A binder at this site had to solve a mixed chemical problem. The target, an acylphosphatase from Pasteurellaceae, presented exposed aromatic rings, several arginines and a glycine-containing loop with accessible backbone. Covering such a surface releases water from nonpolar groups, but it also strips water from polar ones, which then need new partners.

Target sequence: MIAGKFQVYGRVQGVGFRYFTWRQAQKLGVYGTVRNCLDGSVEVIAQGTPEAVAQLSTWLHQGPPSANVERVLQSDIEVRDYPDFRVLHSWD

The starting design was a 68-residue minibinder: MSVEERILRLVRQHRKVDRAFEALLRKQRFSPAQRADMYRRFRAIRRAFDRRLDRLERRLMRELYGSR

A model of the two together, with the target as the first chain:
């Protein structure tokens, strides 16, 4: 198991990015979270096998059809206990 | 209709609106003031779609994972 953080920049909010990332995570067996950030980027936390995380990374560079992904910054993070993959929203 | 089907429908609708706006900007010349007004109006439309998506996504998470 490995874990990565992906900061996705571009026209990436308001295009269904969070929902489609969740769909990809279900398909690949990836755990973690996705959320919109105040700077207009999308943050993805992905934990899984190296192969699953790599496949999600490849998809994040493309994004859903309506998105225009300009840059993805990836960093390694510590493995944590993620029971599922969640779309996170503000304070609700 | 399921929450996921509602999400997909909304995303498709938003994509059509985005494409129409981009096409309009490509095909016509607008003054700086006209462009500013068009972007302001379009930003409002995008925010409304984003709020609707946010509500549907929250509902989907509740249905799949409950209150946690």
């Amino acid at each position: 198991m490995i874990a990565g953080k992906f900061q996705v920049y571009g026209r990436v909010q308001g295009v269904g990015f969070r929902y489609f990332t969740w769909r990809q995570a279900q398909k690949l067996g990836v755990y973690g979270t996705v959320r919109n950030c105040l700077d207009g980027s999308v943050e993805v936390i992905a934990q899984g096998t190296p192969e699953a995380v790599a496949q999600l990374s490849t998809w994040l560079h493309q994004g859903p059809p309506s998105a225009n992904v300009e840059r993805v910054l990836q960093s390694d993070i510590e493995v944590r206990d993620y029971p599922d993959f969640r779309v996170l929203h503000s304070w609700d | 209709m399921s929450v996921e089907e509602r999400i997909l429908r909304l995303v498709r609708q938003h994509r059509k609106v985005d494409r129409a706006f981009e096409a309009l900007l490509r095909k016509q010349r607008f003054s700086p003031a006209q462009r500013a007004d068009m972007y302001r109006r379009f930003r409002a439309i995008r925010r409304a779609f984003d709020r609707r998506l946010d509500r549907l996504e929250r509902r989907l998470m509740r249905e799949l994972y409950g209150s946690r």

Every structure here was computed, and every verdict on binding was predicted from the modeled interface, not measured.

The binder's first helix ran past the target's Tyr19, Phe20, Pro65 and Ser66. Its second crossed the target's loop around Gly14 and continued over Arg18, Trp22 and Val87. Each mutant was compared with the parent sequence, meaning the best design up to that point.

The first mutant, D54S, was predicted to bind more tightly. In the second helix, Asp54 had formed a salt bridge with the target's Arg18 and rested against its His89, whereas serine simply hydrogen-bonded to Arg18. The binder's Asp50 and Glu57 already paired with that arginine, so a neutral partner may have eased the crowding of negative charge. Ser54 was carried forward.

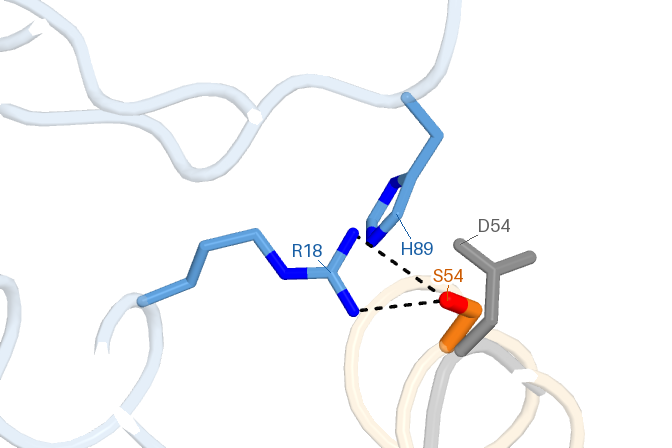
D54S beside the target's Arg18 and His89, with the old side chain gray, the new one orange and target residues blue. Only one of the repeated predictions is pictured each time, with dashes for its possible hydrogen bonds; the description keeps to bonds found in a majority of the models.

Predicted affinity rose with R15L and L53F, and both joined the parent sequence. In the first helix, Arg15 had touched the target's Pro65, while leucine lay against neighboring Ser66. In the second, Leu53 had only grazed the target's Gly16, but phenylalanine spread across Gly14, Val15 and Gly16. Glycine leaves backbone open to a flat ring, which plausibly helped, although this mutant could not apportion the credit.

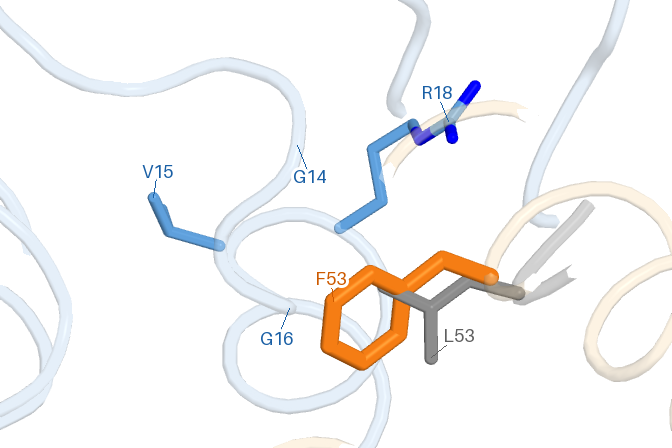
L53F with the target's Gly14, Val15, Gly16 and Arg18.

The mutant carrying L15N and Y65M ranked far lower. No reliable bound arrangement emerged, so only the old contacts could be read. Leu15 had touched the target's Ser66, while Tyr65, late in the second helix, had hydrogen-bonded to the target's Trp22 and Phe85 backbone and leaned on Asp84 and Arg86. Methionine offers neither ring nor hydroxyl, a likely cost, though asparagine may also have contributed.

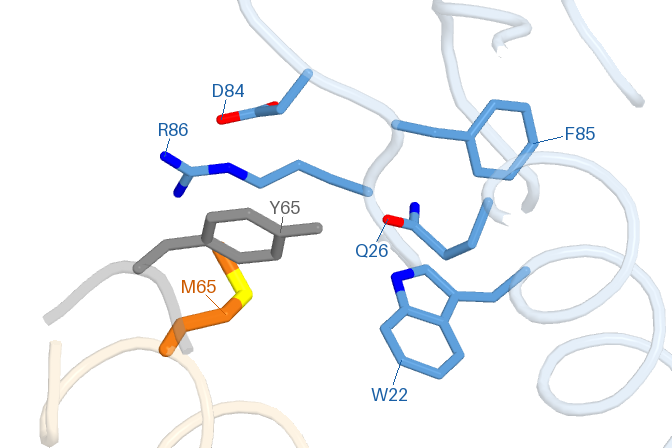
Y65M, laid onto the parent's pose, near the target's Trp22, Asp84, Phe85 and Arg86.

Together, D50M and E57Q were predicted to be very harmful. The binder could not be placed with confidence. Both second-helix acids had formed salt bridges with the target's Arg18. Asp50 had also hydrogen-bonded to the target's Asn36 and Gly14 backbone, and Glu57 to its His89. Neutralizing both probably left the arginine without a countercharge and disturbed the surrounding network.

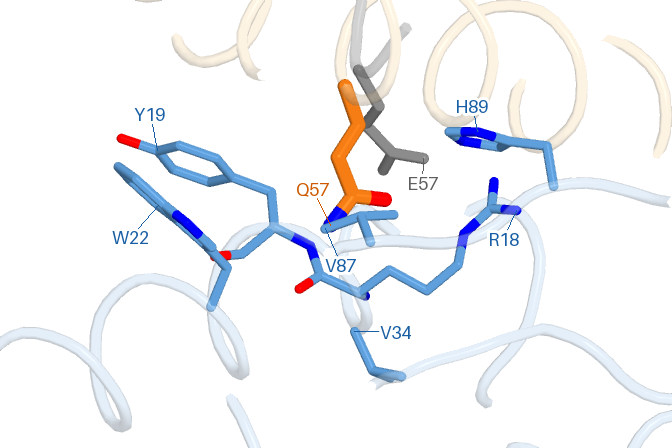
E57Q, overlaid on the parent's pose, among target residues including Arg18, Val87 and His89.

With D18Y and E57T, predicted affinity fell steeply. In the first helix, Tyr18 lay against the target's Arg11 where aspartate had made a salt bridge. Thr57 kept the hydrogen bond to the target's His89 but no longer reached Arg18 or Val87. This suggested that glutamate's length and charge mattered beyond that hydrogen bond, though either change could have caused the drop.

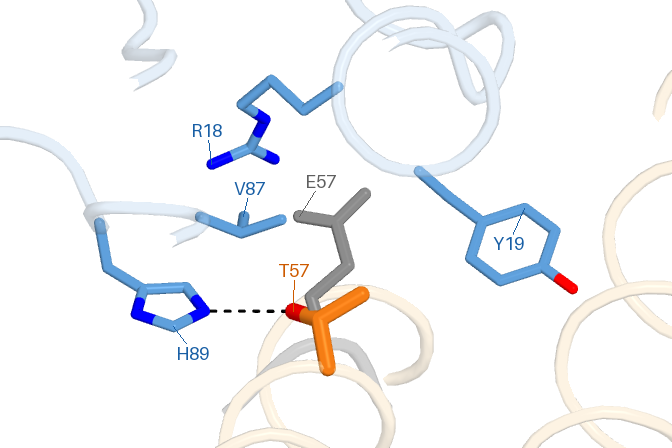
E57T with the target's Arg18, Tyr19, Val87 and His89.

A mutant combining R46D and S54D underperformed in silico. In the second helix, Arg46 had sat close to the like-charged Arg11 of the target, and aspartate turned that encounter into a salt bridge while giving up contact with Gly14. Asp54 recovered its original contacts with the target's Arg18 and His89. Since aspartate had already ranked below serine there, the reversion may have outweighed any benefit at position 46. Added salt bridges did not guarantee a better prediction.

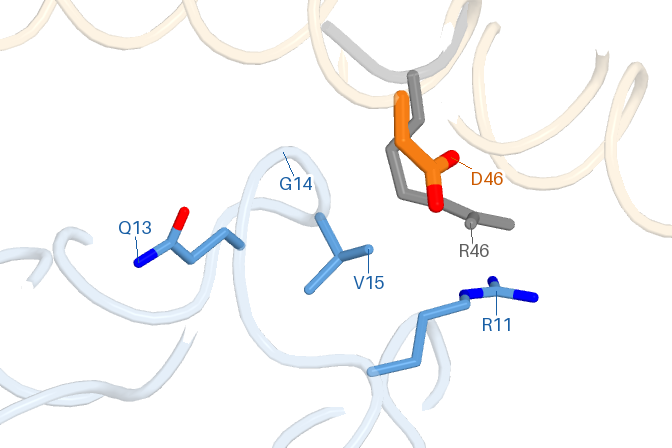
R46D beside the target's Arg11, Gln13, Gly14 and Val15.

P32R was predicted to be harmless, leaving the ranking about the same. Neither proline nor arginine at this second-helix position made lasting contact with the target, which probably explained the indifference to so different a side chain. The parent sequence kept proline.

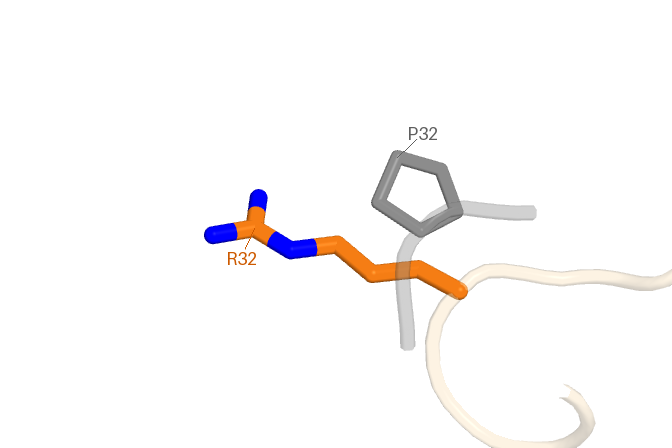
P32R, with no target residue near enough to be drawn.

H14N with R46L outperformed the parent sequence in silico, and both changes were kept. In the first helix, His14 had rested on the target's Val15, whereas asparagine hydrogen-bonded to the Gly14 backbone and Ser66. Leu46 still lay against the target's Arg11, now without a repelling charge, and the binder's Phe42 joined it there. An amide suited to the loop's polar groups and relief of repulsion were both reasonable explanations, but they were not tested apart.

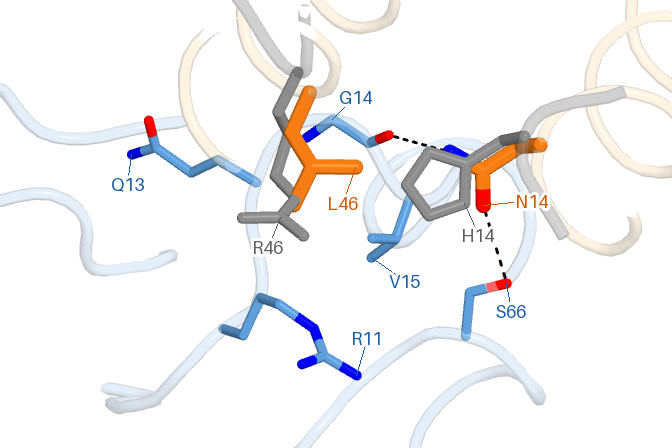
R46L and H14N with the target's Arg11, Gly14, Val15 and Ser66.

The pair I7L and L15K was predicted to bind much more weakly. Leu7, in the first helix, touched the target's Tyr19 just as isoleucine had. Leu15 had been seated on the target's Pro65, but lysine only skimmed Pro65 and Ser66. A flexible, charged side chain may have covered this patch poorly, though the altered branching at position 7 could also have mattered.

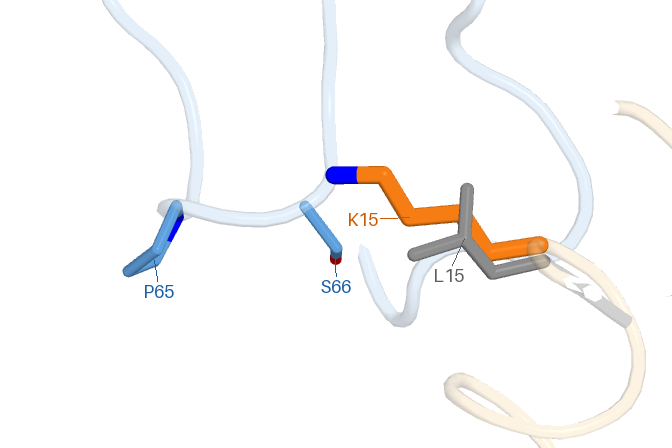
L15K near the target's Pro65 and Ser66, with the old binder laid onto the new pose.

Predicted affinity held roughly steady with L64V, which was not adopted. Near the end of the second helix, valine met the target's Trp22 as leucine had, with a few contacts gained and lost elsewhere. Either aliphatic side chain seemed adequate against this part of the ring.

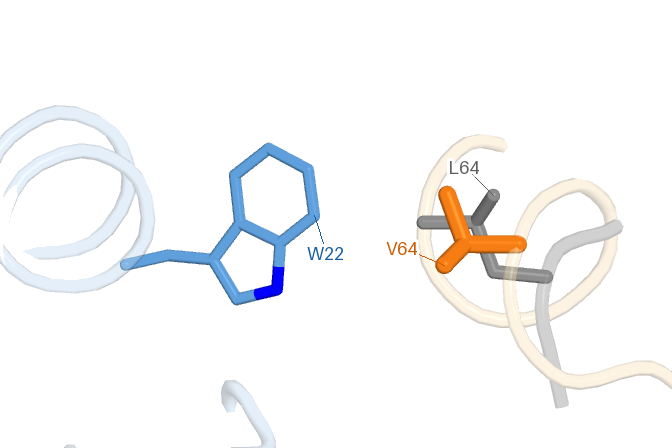
L64V beside the target's Trp22.

Combining I7V and R58M gave a mutant that ranked far lower. Its placement on the target was uncertain. Previously, Ile7 had contacted the target's Tyr19, and Arg58, in the second helix, had lain along its His89. Valine shortened one side chain and methionine removed the charge of the other, but the old contacts did not explain so large a loss.

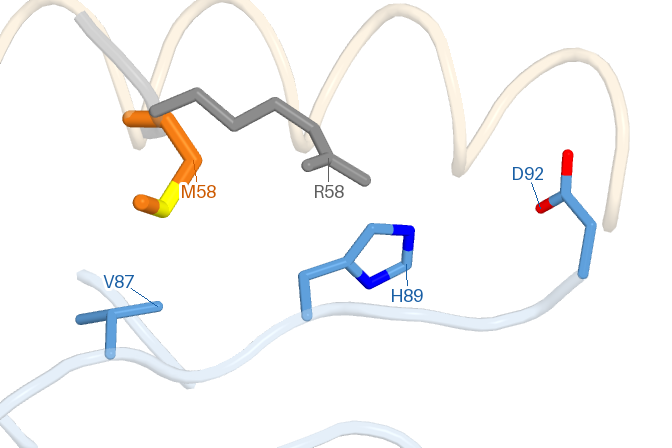
R58M with the target's Val87, His89 and Asp92.

L8E and Y65S sent predicted affinity sharply down. The model offered no dependable complex. Glutamate put a charge where the first helix's Leu8 had covered the target's Tyr19, and serine was probably too short to reproduce tyrosine's hydrogen bonds to the target's Trp22 and Phe85. Both replacements of Tyr65 had thus fared badly, though each came with another change.

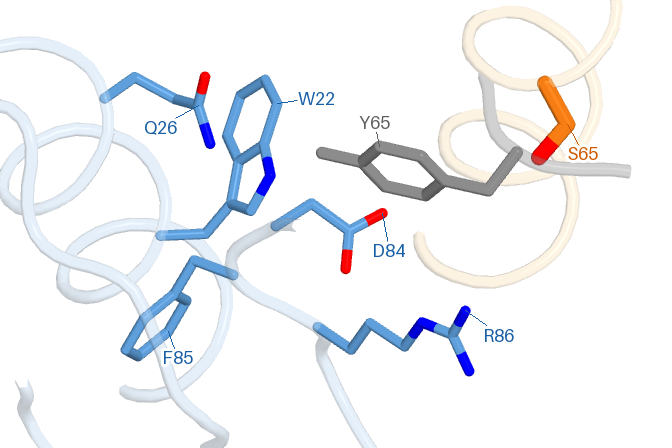
Y65S among the target's Trp22, Gln26, Asp84, Phe85 and Arg86.

The mutant with F49L and M61Q, both in the second helix, underperformed badly in silico. Position 49 only brushed the target's Gly14 with either side chain. Met61 had spanned the target's Trp22, Arg86 and Val87; glutamine gained a hydrogen bond to the Val87 backbone but lost the tryptophan. That bond may have been poor compensation for nonpolar contact, although the binder's Asn14 also lost its bond to the target's Ser66, and Phe49 might have supported the binder's fold.

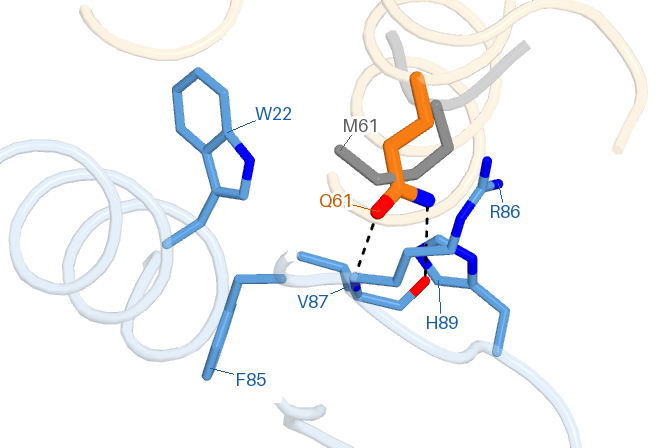
M61Q with target residues including Trp22, Arg86 and Val87.

E4L alone was predicted to be severely harmful. No trustworthy pose was found for it. Early in the first helix, Glu4 had both lain against the target's Tyr19 and hydrogen-bonded to it. Leucine can cover a ring but cannot partner a hydroxyl, so this position appeared to need glutamate's polar end.

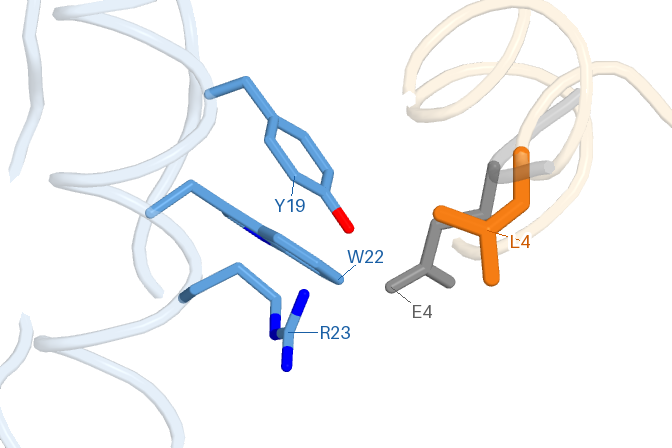
E4L, placed on the parent's pose, near the target's Tyr19, Trp22 and Arg23.

Restoring two starting residues through F53L and S54D made predicted binding much weaker. Leu53 touched only the target's Gly14, where phenylalanine had also covered Val15 and Gly16. Asp54 again replaced serine's hydrogen bond to the target's Arg18 with a salt bridge. The result fitted the earlier readings, a ring over the loop and less crowded charge, without separating their contributions.

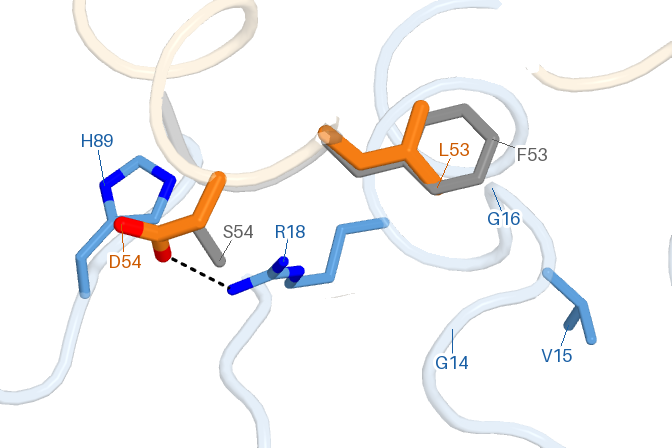
F53L and S54D with the target's Gly14, Val15, Gly16, Arg18 and His89.

The single change E57W ranked far below the parent sequence. Tryptophan touched the target's Tyr19, Trp22, Val87 and His89, but gave up glutamate's salt bridge to Arg18 and hydrogen bond to His89. The binder also shifted, with Val11 leaving the target's Phe20 and Asn14 losing its bond to the target's Ser66. Added bulk apparently could not substitute for a well-placed carboxylate, in agreement with the mutants that carried glutamine or threonine here.

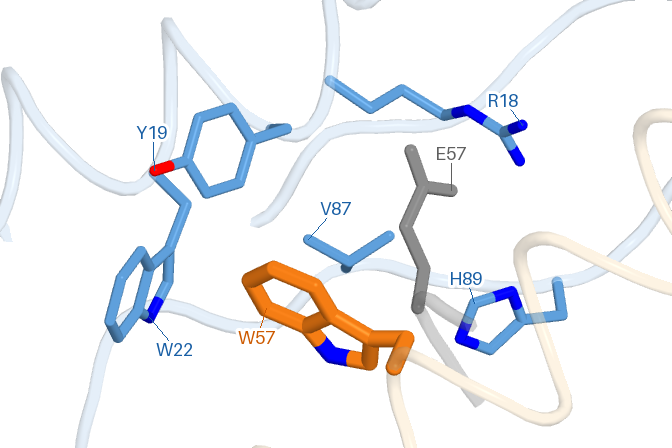
E57W among the target's Arg18, Tyr19, Trp22, Val87 and His89.

D18V together with Y39E was predicted to be helpful, and both changes were retained. The binder's Val18 kept contact with the target's Ser66 while surrendering aspartate's salt bridge to Arg11, and Leu15 regained its own contact with that serine. Position 39, in the second helix, had no persistent target contact before or after. The binder's Glu22 still paired with the target's Arg11, perhaps making Asp18 dispensable, but the contacts did not clearly explain the gain or show which change produced it.

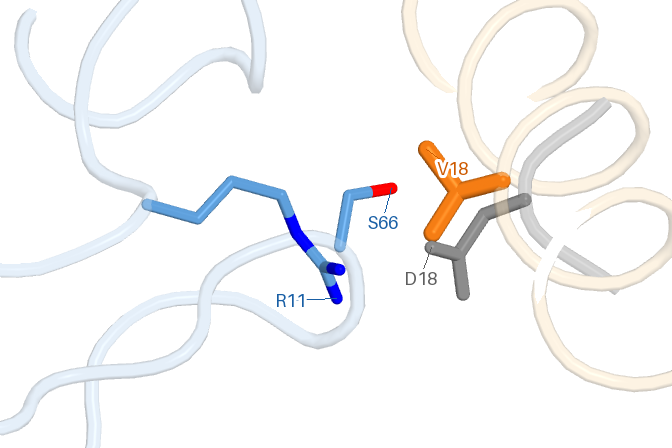
D18V beside the target's Arg11 and Ser66.

That mutant was the best design overall. Carrying H14N, R15L, D18V, Y39E, R46L, L53F and D54S, it ranked far above the start and had a confidently predicted interface.

Final sequence: MSVEERILRLVRQNLKVVRAFEALLRKQRFSPAQRADMERRFRAILRAFDRRFSRLERRLMRELYGSR

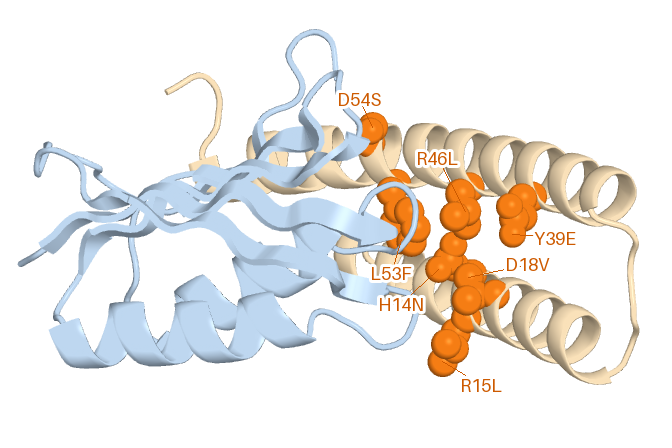
The whole final complex, with the target pale blue, the binder pale orange and side chains that differ from the start as orange spheres.

At the center of this site, the predictions favored binder acids at positions 50 and 57 around the target's Arg18, with a small, neutral serine at 54. The evidence was most direct for Glu57 and Ser54, each tested alone. Over the target's glycine loop they favored an aromatic ring at 53 and a hydrogen-bonding amide at 14. Nonpolar side chains at 15 and 18 faced the target's Pro65 and Ser66 patch, while Leu46, Phe42 and Glu22 surrounded its Arg11. These latter assignments rested on paired changes or on contacts alone and were less certain.

Along the target's Tyr19 and Trp22, the predictions favored nonpolar cover from binder positions 7, 8, 60, 61 and 64, flanked by the hydrogen bonds of Glu4 and Tyr65. Valine was tolerated at 64, as was arginine away from the interface at 32. The changes to avoid, by these predictions, were making position 4 nonpolar, replacing the carboxylate at 57 and returning an acid to 54. More tentatively, they also disfavored removing the rings at 53 and 65 or putting polar side chains at 8, 15 and 61.